# Side-chain substitutions in a nanobody against a DUF5666 protein

The target, a DUF5666 domain-containing protein from Gemmatimonadetes: MIRFLTRRDAVRTFPGLGALSILLLVPGHAFAQAHPNPATPDSLRQIQTMEPRIGPPGTEVSLYTENIPLQARVVVGLGAIGTGFEELGTGDQGEFGEIGATVSVPETATWDRAVVFIIFNGNFAPTGLSDPFHVTDEAGRIQRTGMIAGQENGCVTFEDRDGYAYTLAGNLGDAATGDYLIVEGAASRSVACPHADTIEVDRMEETEPFERPGPEPFR

The starting nanobody: QVQLVESGGGLVQAGGSLRLSCAASGSIFSISFMGWYRQAPGKQRDFLAVIINGAFTFYADSVKGRFTISRDNAKNTAYLQMNSLKVEDTAVYYCAANLLSDPDKMYWGQGTQVTVSS

Here is the predicted structure of the unmutated complex.
């Protein structure tokens, strides 16, 4: 179940402040149009706020953005790269383009792959994309398959099979650049290294080398 | 401006495969996504698949596992590989694209007919 924050929803959220709730929608909306964020490189608007960024199935995630051009209807979905998506809900934008939603991570989401939230218009054209969300198990851990891409200044960069980058922390043993690994550990975020998404590795194993899909998927 | 030209449609028996192509021309570096849609007679246009930035793909549940979208940036062409085709896949298939400069406007191809016989 999902609730979109629109002008109408904001009024219903504050029943004791009926007239004042309506006033909040009018003044703030004019300022939201003055400086819309540009699209992400090549295509989509980035969803401006996603909180939290990590959690197990059932986690309630607050999404907010106001940089998406006005649409007649919006749909929020969740999916991993190269998969289908699960529709989480539908609704309308606010009159100045604001979209606010609280959505739940579905029970079907698994810990072994990052997911993204996607905003579609009524034609299912994508208009917004989130940063990765990390679905955990009940102990706050994730699993990722990938490769150590580099080590620099005490920071170990890991690139997963989907192309997302992480910092690996914890005891990495003899792991070295070019090693293909399945890593497990607590998911966190840190500013100590270039990649804020961090895995506090507590288990790892070697895996077979893999290649990400290239630009010519068929012959 | 972007122009889209679909090809690869035709008649195929149920269980068969087809590969659709969508060649893009014009301001192709401003395309934010490419997607495939279909419309059967008397029905609304259905979303099938989208590819974003040449790598991020998403599918409608009705085609997940059977259809694969891809893009060849060197050829400025998107593809839809359709496997395990069913009679209910019979429709006109449309390619669509969206420009970064005008994200509210969809550009559509002319469509290509796919007919799946039993």
């Amino acid at each position: 179940m999902i609730r979109f924050l629109t002008r109408r929803d904001a009024v219903r959220t504050f029943p004791g402040l009926g007239a004042l709730s309506i006033l909040l929608l009018v003044p703030g909306h004019a300022f939201a149009q003055a400086h819309p964020n540009p699209a992400t490189p090549d295509s989509l608007r980035q969803i401006q706020t996603m909180e939290p960024r990590i959690g197990p199935p059932g986690t309630e995630v607050s999404l907010y953005t106001e940089n998406i051009p006005l649409q007649a209807r919006v749909v929020v979905g969740l999916g991993a790269i190269g998969t289908g998506f699960e529709e989480l809900g539908t609704g309308d934008q606010g009159e100045f383009g604001e979209i606010g939603a609280t959505v739940s991570v579905p029970e079907t989401a698994t810990w072994d792959r990052a997911v993204v939230f996607i905003i579609f218009n009524g034609n299912f054209a994508p208009t917004g994309l989130s940063d990765p969300f990390h679905v955990t198990d009940e102990a706050g851990r994730i699993q990722r398959t990938g490769m150590i891409a580099g080590q620099e200044n005490g920071c170990v960069t890991f690139e997963d099979r989907d192309g997302y980058a992480y910092t690996l922390a914890g005891n990495l043993g003899d792991a070295a650049t070019g090693d293909y690994l399945i890593v497990e550990g607590a998911a966190s975020r840190s500013v100590a290294c270039p990649h804020a998404d961090t895995i506090e590795v507590d288990r790892m194993e070697e895996t077979e080398p893999f290649e990400r899909p290239g630009p010519e998927p068929f012959r | 401006q972007v122009q889209l030209v679909e090809s690869g449609g035709g008649l195929v028996q149920a269980g068969g495969s087809l590969r659709l192509s969508c060649a893009a021309s014009g301001s192709i570096f401003s395309i934010s996504f490419m997607g495939w849609y279909r419309q059967a007679p008397g029905k609304q246009r259905d979303f099938l698949a989208v590819i974003i930035n040449g790598a991020f793909t998403f599918y409608a549940d009705s085609v997940k596992g059977r259809f694969t979208i891809s893009r060849d940036n060197a050829k400025n062409t998107a593809y839809l590989q359709m496997n395990s085709l069913k009679v209910e896949d019979t429709a006109v298939y449309y390619c669509a694209a969206n420009l970064l400069s005008d994200p509210d406007k969809m550009y559509w191809g002319q469509g290509t007919q796919v007919t799946v016989s039993s």

The site consists mostly of loops, with a few strand residues. At the start, nanobody residues Phe33, Val50 and Ile52 gather around target Pro126, while Phe58 lies against target Phe85 and Ile118. All structures and outcomes here come from computational prediction, and none has been measured.

Numbering is sequential along each chain, not by an antibody scheme, and residues belong to the nanobody unless marked as the target's. Each mutant is made from the running best, initially the starting nanobody, and compared with it.

## 1. Val50Pro

Val50Pro, in CDR2, gives a predicted loss. Valine rests against target Pro126, whereas the mutant cannot be placed reliably. Proline lacks a backbone NH and may distort this part of the nanobody.

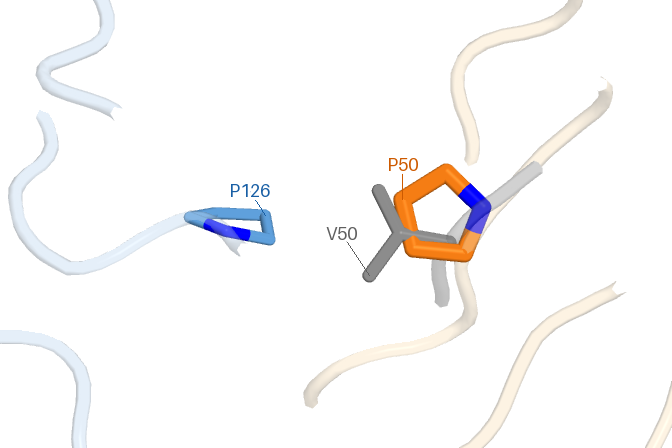
Val50Pro beside target Pro126, with the old side chain gray, the new one orange and target residues blue. In every panel, a dashed line is a polar contact in that particular model; the text goes by what most predictions agree on, which may be fewer bonds.

## 2. Ser32Leu

Ser32Leu, in CDR1, leaves the prediction about level and is not kept. Serine contacts target Ser43, but the mutant's pose is too uncertain to say what the larger leucine does.

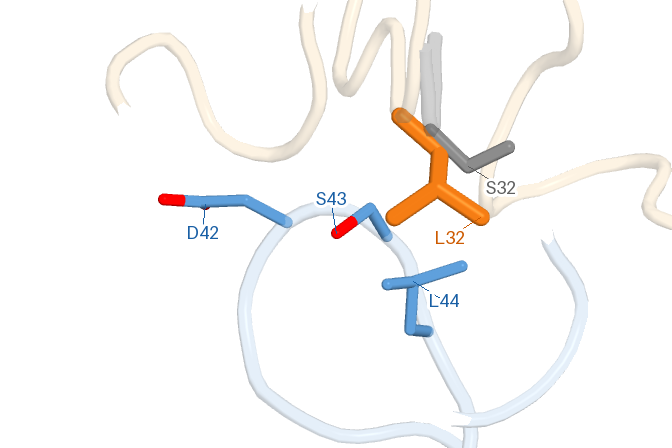
Ser32Leu laid onto the earlier pose, near target Asp42, Ser43 and Leu44.

## 3. Thr57Leu and Tyr59Trp

Together, Thr57Leu and Tyr59Trp in CDR2 make little predicted difference. The old residues only graze the target. In a shifted pose, Leu57 meets target Gly82 and Pro215, Trp59 lies along target Gly82 to Gly84, and both form backbone hydrogen bonds. Added contacts need not mean a better design, and the pair is dropped.

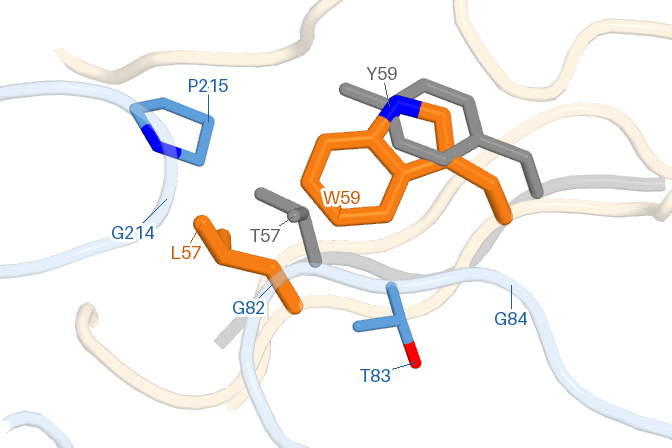
Thr57Leu and Tyr59Trp with target Gly82, Thr83, Gly84 and Pro215.

## 4. Ile52Asn

A predicted loss follows Ile52Asn in CDR2. Isoleucine sits against target Leu44 and Pro126, and the mutant has no dependable pose. A polar amide probably suits these nonpolar neighbors poorly.

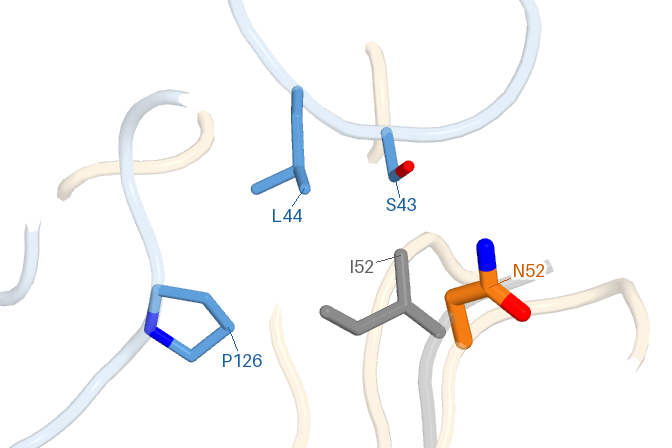
Ile52Asn overlaid on the earlier pose, with target Ser43, Leu44 and Pro126.

## 5. Phe58Gln

Phe58Gln, in CDR2, comes out as a predicted loss. The ring covers target Phe85 and Ile118, a hydrophobic surface that glutamine presumably matches less well. How the mutant would sit remains uncertain.

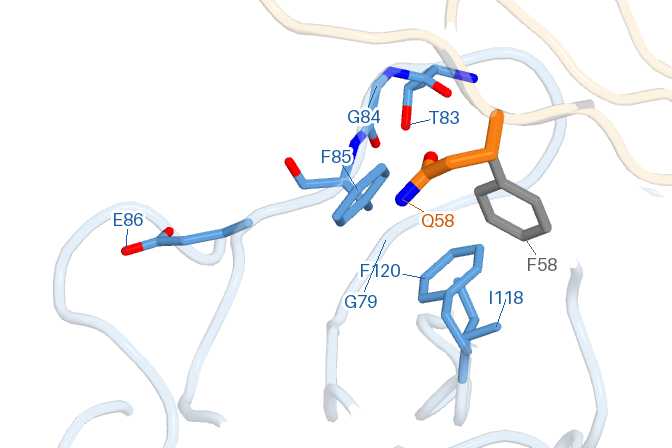
Phe58Gln placed on the earlier pose, near target Gly79, Phe85, Ile118 and Phe120.

## 6. Asn98Glu

Asn98Glu, in CDR3, brings a predicted gain and becomes the running best. Asparagine has no consistent partner on the target. Glutamate, longer and negatively charged, forms a salt bridge with target Arg45 as the pose shifts. That pairing is the likely source of the gain.

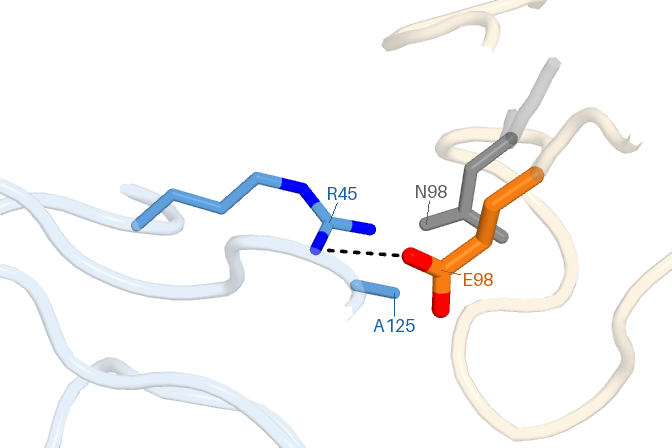
Asn98Glu with target Arg45 and Ala125.

## 7. Ser32Thr

With Ser32Thr in CDR1, the prediction is essentially unchanged, so serine stays. Both side chains only brush target Arg45, and the extra methyl group appears to add nothing.

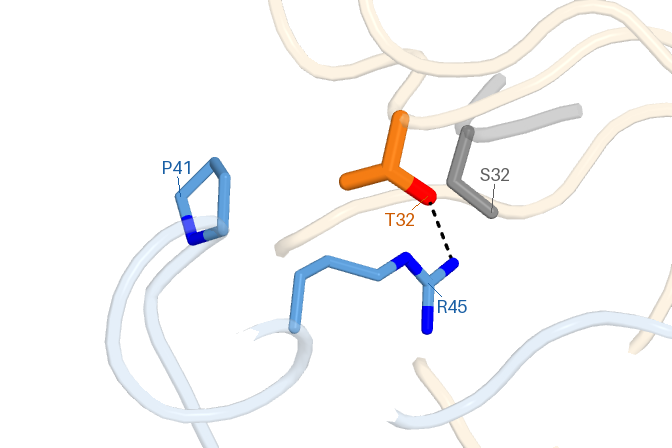
Ser32Thr near target Pro41 and Arg45.

## 8. Ile52Arg and Pro103Leu

Combining Ile52Arg in CDR2 with Pro103Leu in CDR3 produces a predicted loss. Ile52 contacts target Pro126, while Pro103 skims target Arg45 and Pro69. No reliable pose emerges for the mutant. A charge at the nonpolar contact is a plausible cause, but neither substitution is tested alone.

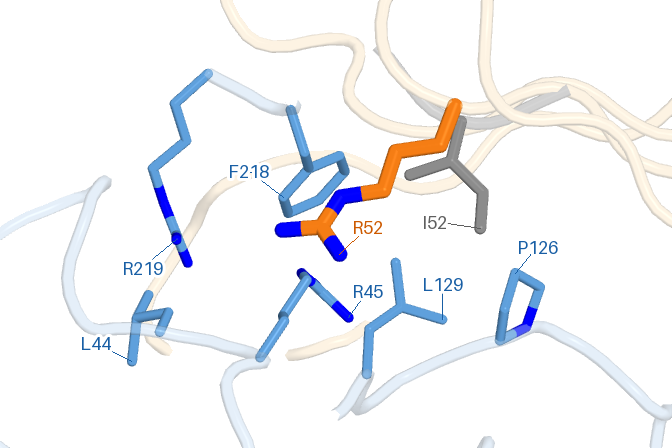
Ile52Arg laid onto the earlier pose, with target Leu44, Arg45, Pro126 and Leu129.

## 9. Val50Pro and Leu99Gly

Val50Pro in CDR2, now with Leu99Gly in CDR3, gives a predicted loss. Val50 touches target Pro126, Leu99 has no stable contact, and the mutant's placement is unresolved. Proline was already unfavorable by itself, so this says little about the glycine.

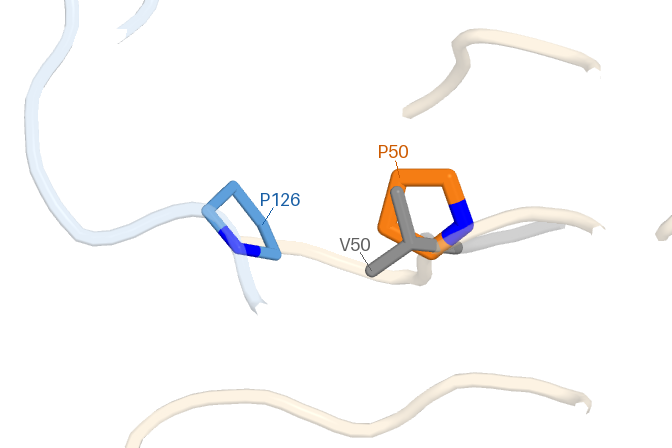
Val50Pro overlaid on the earlier pose, beside target Pro126.

## 10. Phe33Trp and Leu100Glu

Phe33Trp in CDR1 and Leu100Glu in CDR3 yield a predicted gain, and both are carried forward. Tryptophan presents a broader ring to the same target residues, Ala125 and Pro126. Position 100 stays peripheral, trading light contact with target Pro41 and Leu44 for target Thr40 and Ser43. The pose shifts, and Asp104 replaces Glu98 in the salt bridge to target Arg45. Either substitution, or both, could be responsible.

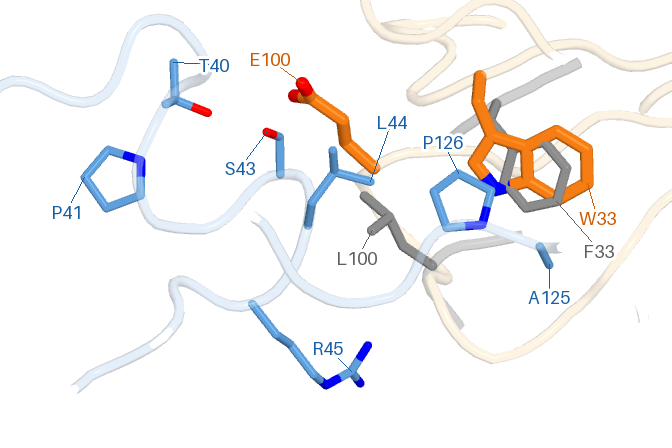
Phe33Trp and Leu100Glu with target Thr40, Ser43, Ala125 and Pro126.

## 11. Ile52Ser

Ile52Ser, in CDR2, causes a large predicted loss. Isoleucine now spans target Leu44, Ile118 and Pro126, of which serine, in an altered pose, retains only Leu44. As with asparagine, the result suggests a need for hydrophobic bulk here.

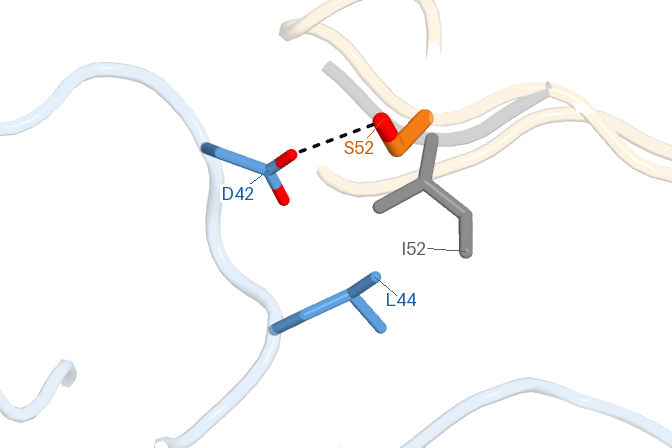
Ile52Ser near target Asp42 and Leu44, with the old nanobody laid onto the new pose.

## 12. Phe56Ile

Phe56Ile, in CDR2, joins the running best with a predicted gain. Phenylalanine contacts target Ala80, Ile81, Phe85, Val116 and Phe218, whereas isoleucine meets target Ile81 and Leu129. The nanobody resettles, bringing Phe58 against target Val116 and restoring the Glu98 salt bridge to target Arg45. The smaller side chain may help by letting other residues fit better.

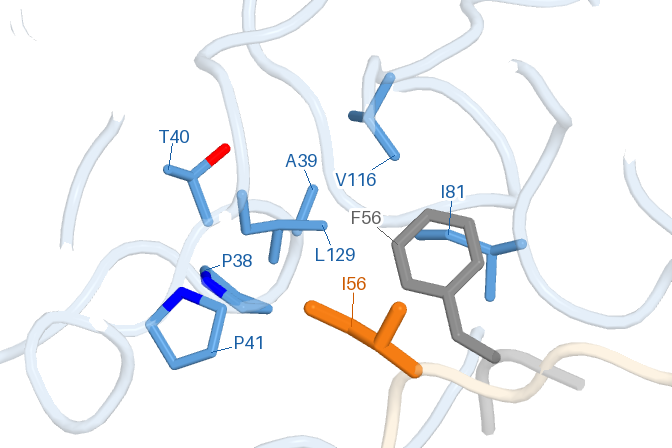
Phe56Ile with target Ile81, Val116 and Leu129.

## 13. Ser32Val and Asp104Asn

Pairing Ser32Val in CDR1 with Asp104Asn in CDR3 gives a predicted gain, and both are kept. The old residues hardly reach the target. Val32 now lies against target Leu44, while Asn104 hydrogen-bonds to target Arg45 and Gln71 and rests on target Pro69. Both the nonpolar and the polar pairings make chemical sense, but their contributions cannot be separated.

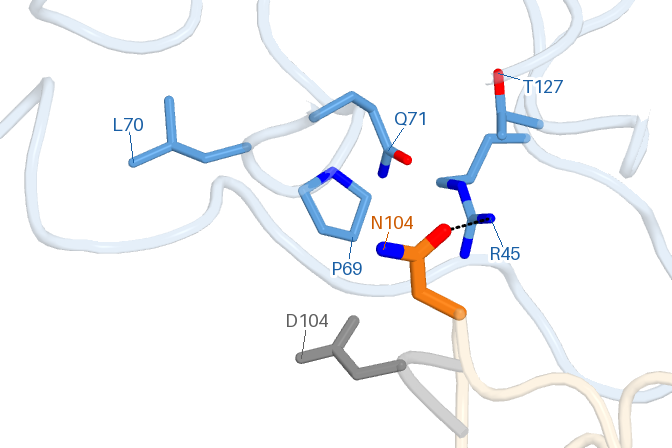
Asp104Asn with target Arg45, Pro69 and Gln71.

## 14. Glu98Lys and Asn104Arg

Glu98Lys and Asn104Arg, both in CDR3, lead to a large predicted loss. The salt bridge to target Arg45 disappears, as do the hydrogen bonds to target Arg45 and Gln71, and neither new residue finds a steady partner. The target's arginine may also repel the added positive charges.

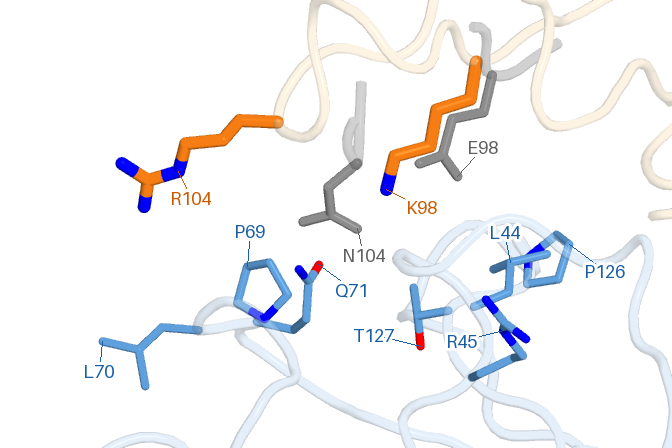
Glu98Lys and Asn104Arg near target Arg45, Pro69 and Gln71.

## 15. Phe58Ile and Asn104Val

For Phe58Ile in CDR2 with Asn104Val in CDR3, the predicted loss is large. Ile58 keeps target Phe85 and Ile118 but gives up target Gly79, Val116 and Leu129. Val104 still touches target Pro69, but its side chain cannot form hydrogen bonds. Reduced packing and lost polar contacts could both contribute.

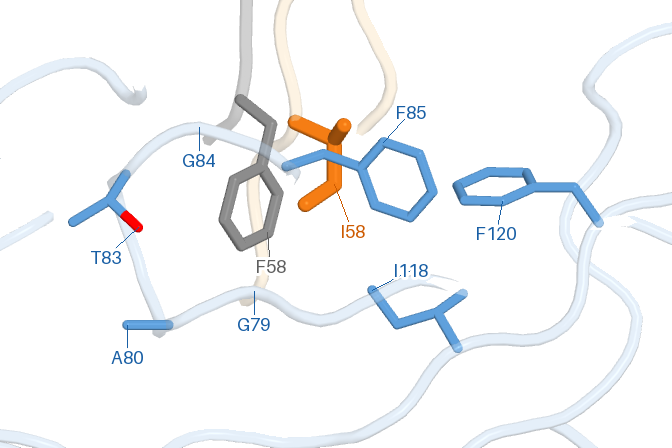
Phe58Ile in the double mutant, with target Gly79, Phe85 and Ile118.

## 16. Phe58Ile

Phe58Ile alone gives a predicted loss. Isoleucine reaches target Gly79, Phe85 and Ile118 but misses target Val116 and Leu129, so hydrophobicity without the ring's reach seems insufficient. The steeper loss in the preceding mutant suggests that Asn104Val carries its own cost.

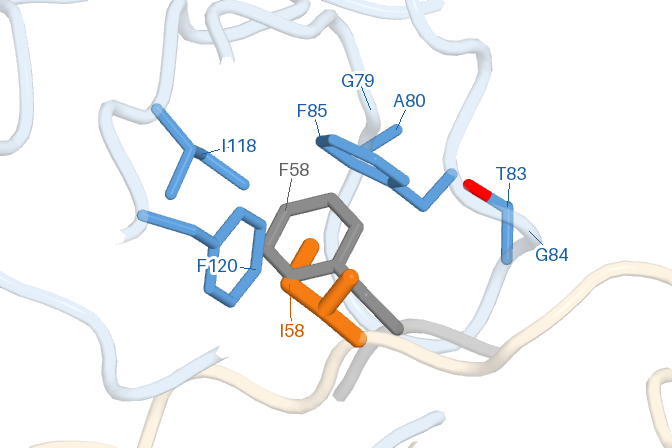
Phe58Ile as a single substitution, with target Gly79, Phe85 and Ile118.

## 17. Val32Tyr and Asn104Tyr

Val32Tyr in CDR1 and Asn104Tyr in CDR3 result in a large predicted loss. Tyr32 leaves target Leu44 for target Arg45, Pro126 and Leu129. Tyr104 lies against target Ile68, Pro69 and Thr127, and exchanges the hydrogen bonds to target Arg45 and Gln71 for one to the backbone of target Leu44. The pose moves, and Ile56 loses target Leu129. The bulky rings may force a poorer arrangement, though the contacts do not explain so large a loss.

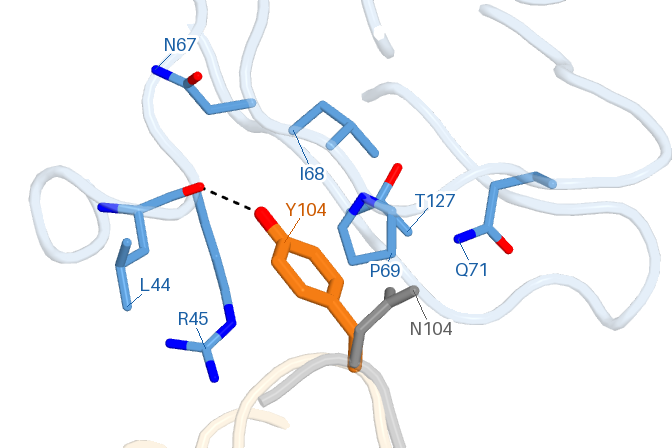
Asn104Tyr with target Leu44, Ile68, Pro69 and Thr127.

## 18. Met106Asn

Met106Asn, in CDR3, delivers a predicted gain and is retained. Methionine leans on target Ala125, whereas asparagine hydrogen-bonds to target Asn121. This amide pairing apparently outweighs the packing given up, including that of Asn104 on target Pro69.

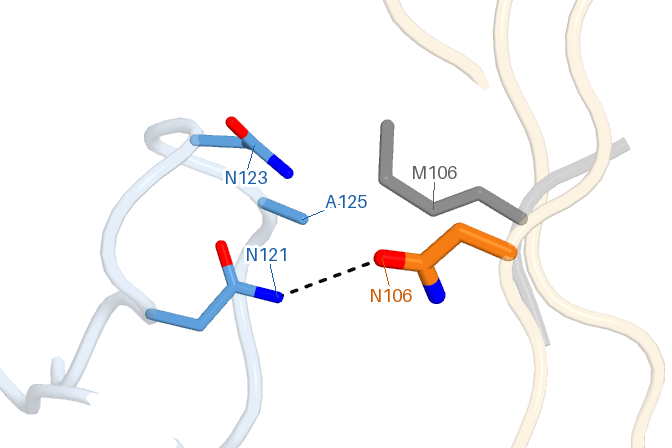
Met106Asn with target Asn121, Asn123 and Ala125.

## The resulting design

The overall best carries Ser32Val, Phe33Trp, Phe56Ile, Asn98Glu, Leu100Glu, Asp104Asn and Met106Asn. It shows a large predicted gain over the start, and its interface is modelled with confidence.

Its sequence: QVQLVESGGGLVQAGGSLRLSCAASGSIFSIVWMGWYRQAPGKQRDFLAVIINGAITFYADSVKGRFTISRDNAKNTAYLQMNSLKVEDTAVYYCAAELESDPNKNYWGQGTQVTVSS

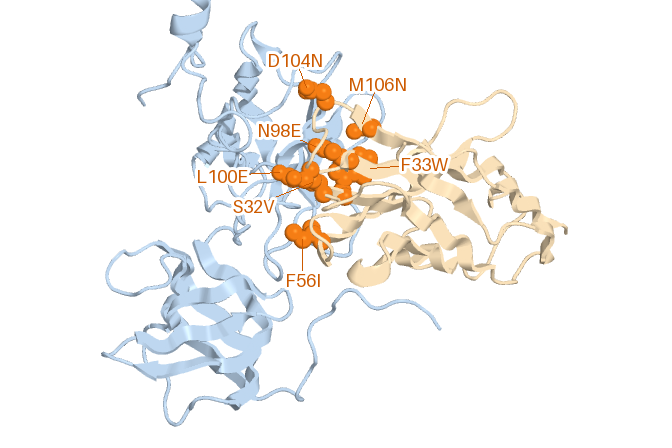
The final complex, with the target pale blue, the nanobody pale orange and side chains that differ from the start as orange spheres.

## What this target wants from a binder

The predictions favor a hydrophobic center. Val50 and Ile52 pack against target Pro126, joined by an aromatic ring at 33, while Phe58 covers the strand surface around target Val116 and Ile118. Size preferences are local: phenylalanine beats isoleucine at 58, but the reverse holds at 56.

Around that center, they favor matched polar groups: glutamate at 98 for target Arg45, and asparagine at 106 for target Asn121. Val32, Trp33, Glu100 and Asn104 belong to the best design too, but their gains are seen only in pairs.

The predictions argue against proline at 50, polar side chains at 52 and removing the ring at 58. On the evidence of double mutants, they also disfavor positive charges at 98 and 104 together, and bulky tyrosines at 32 and 104 together.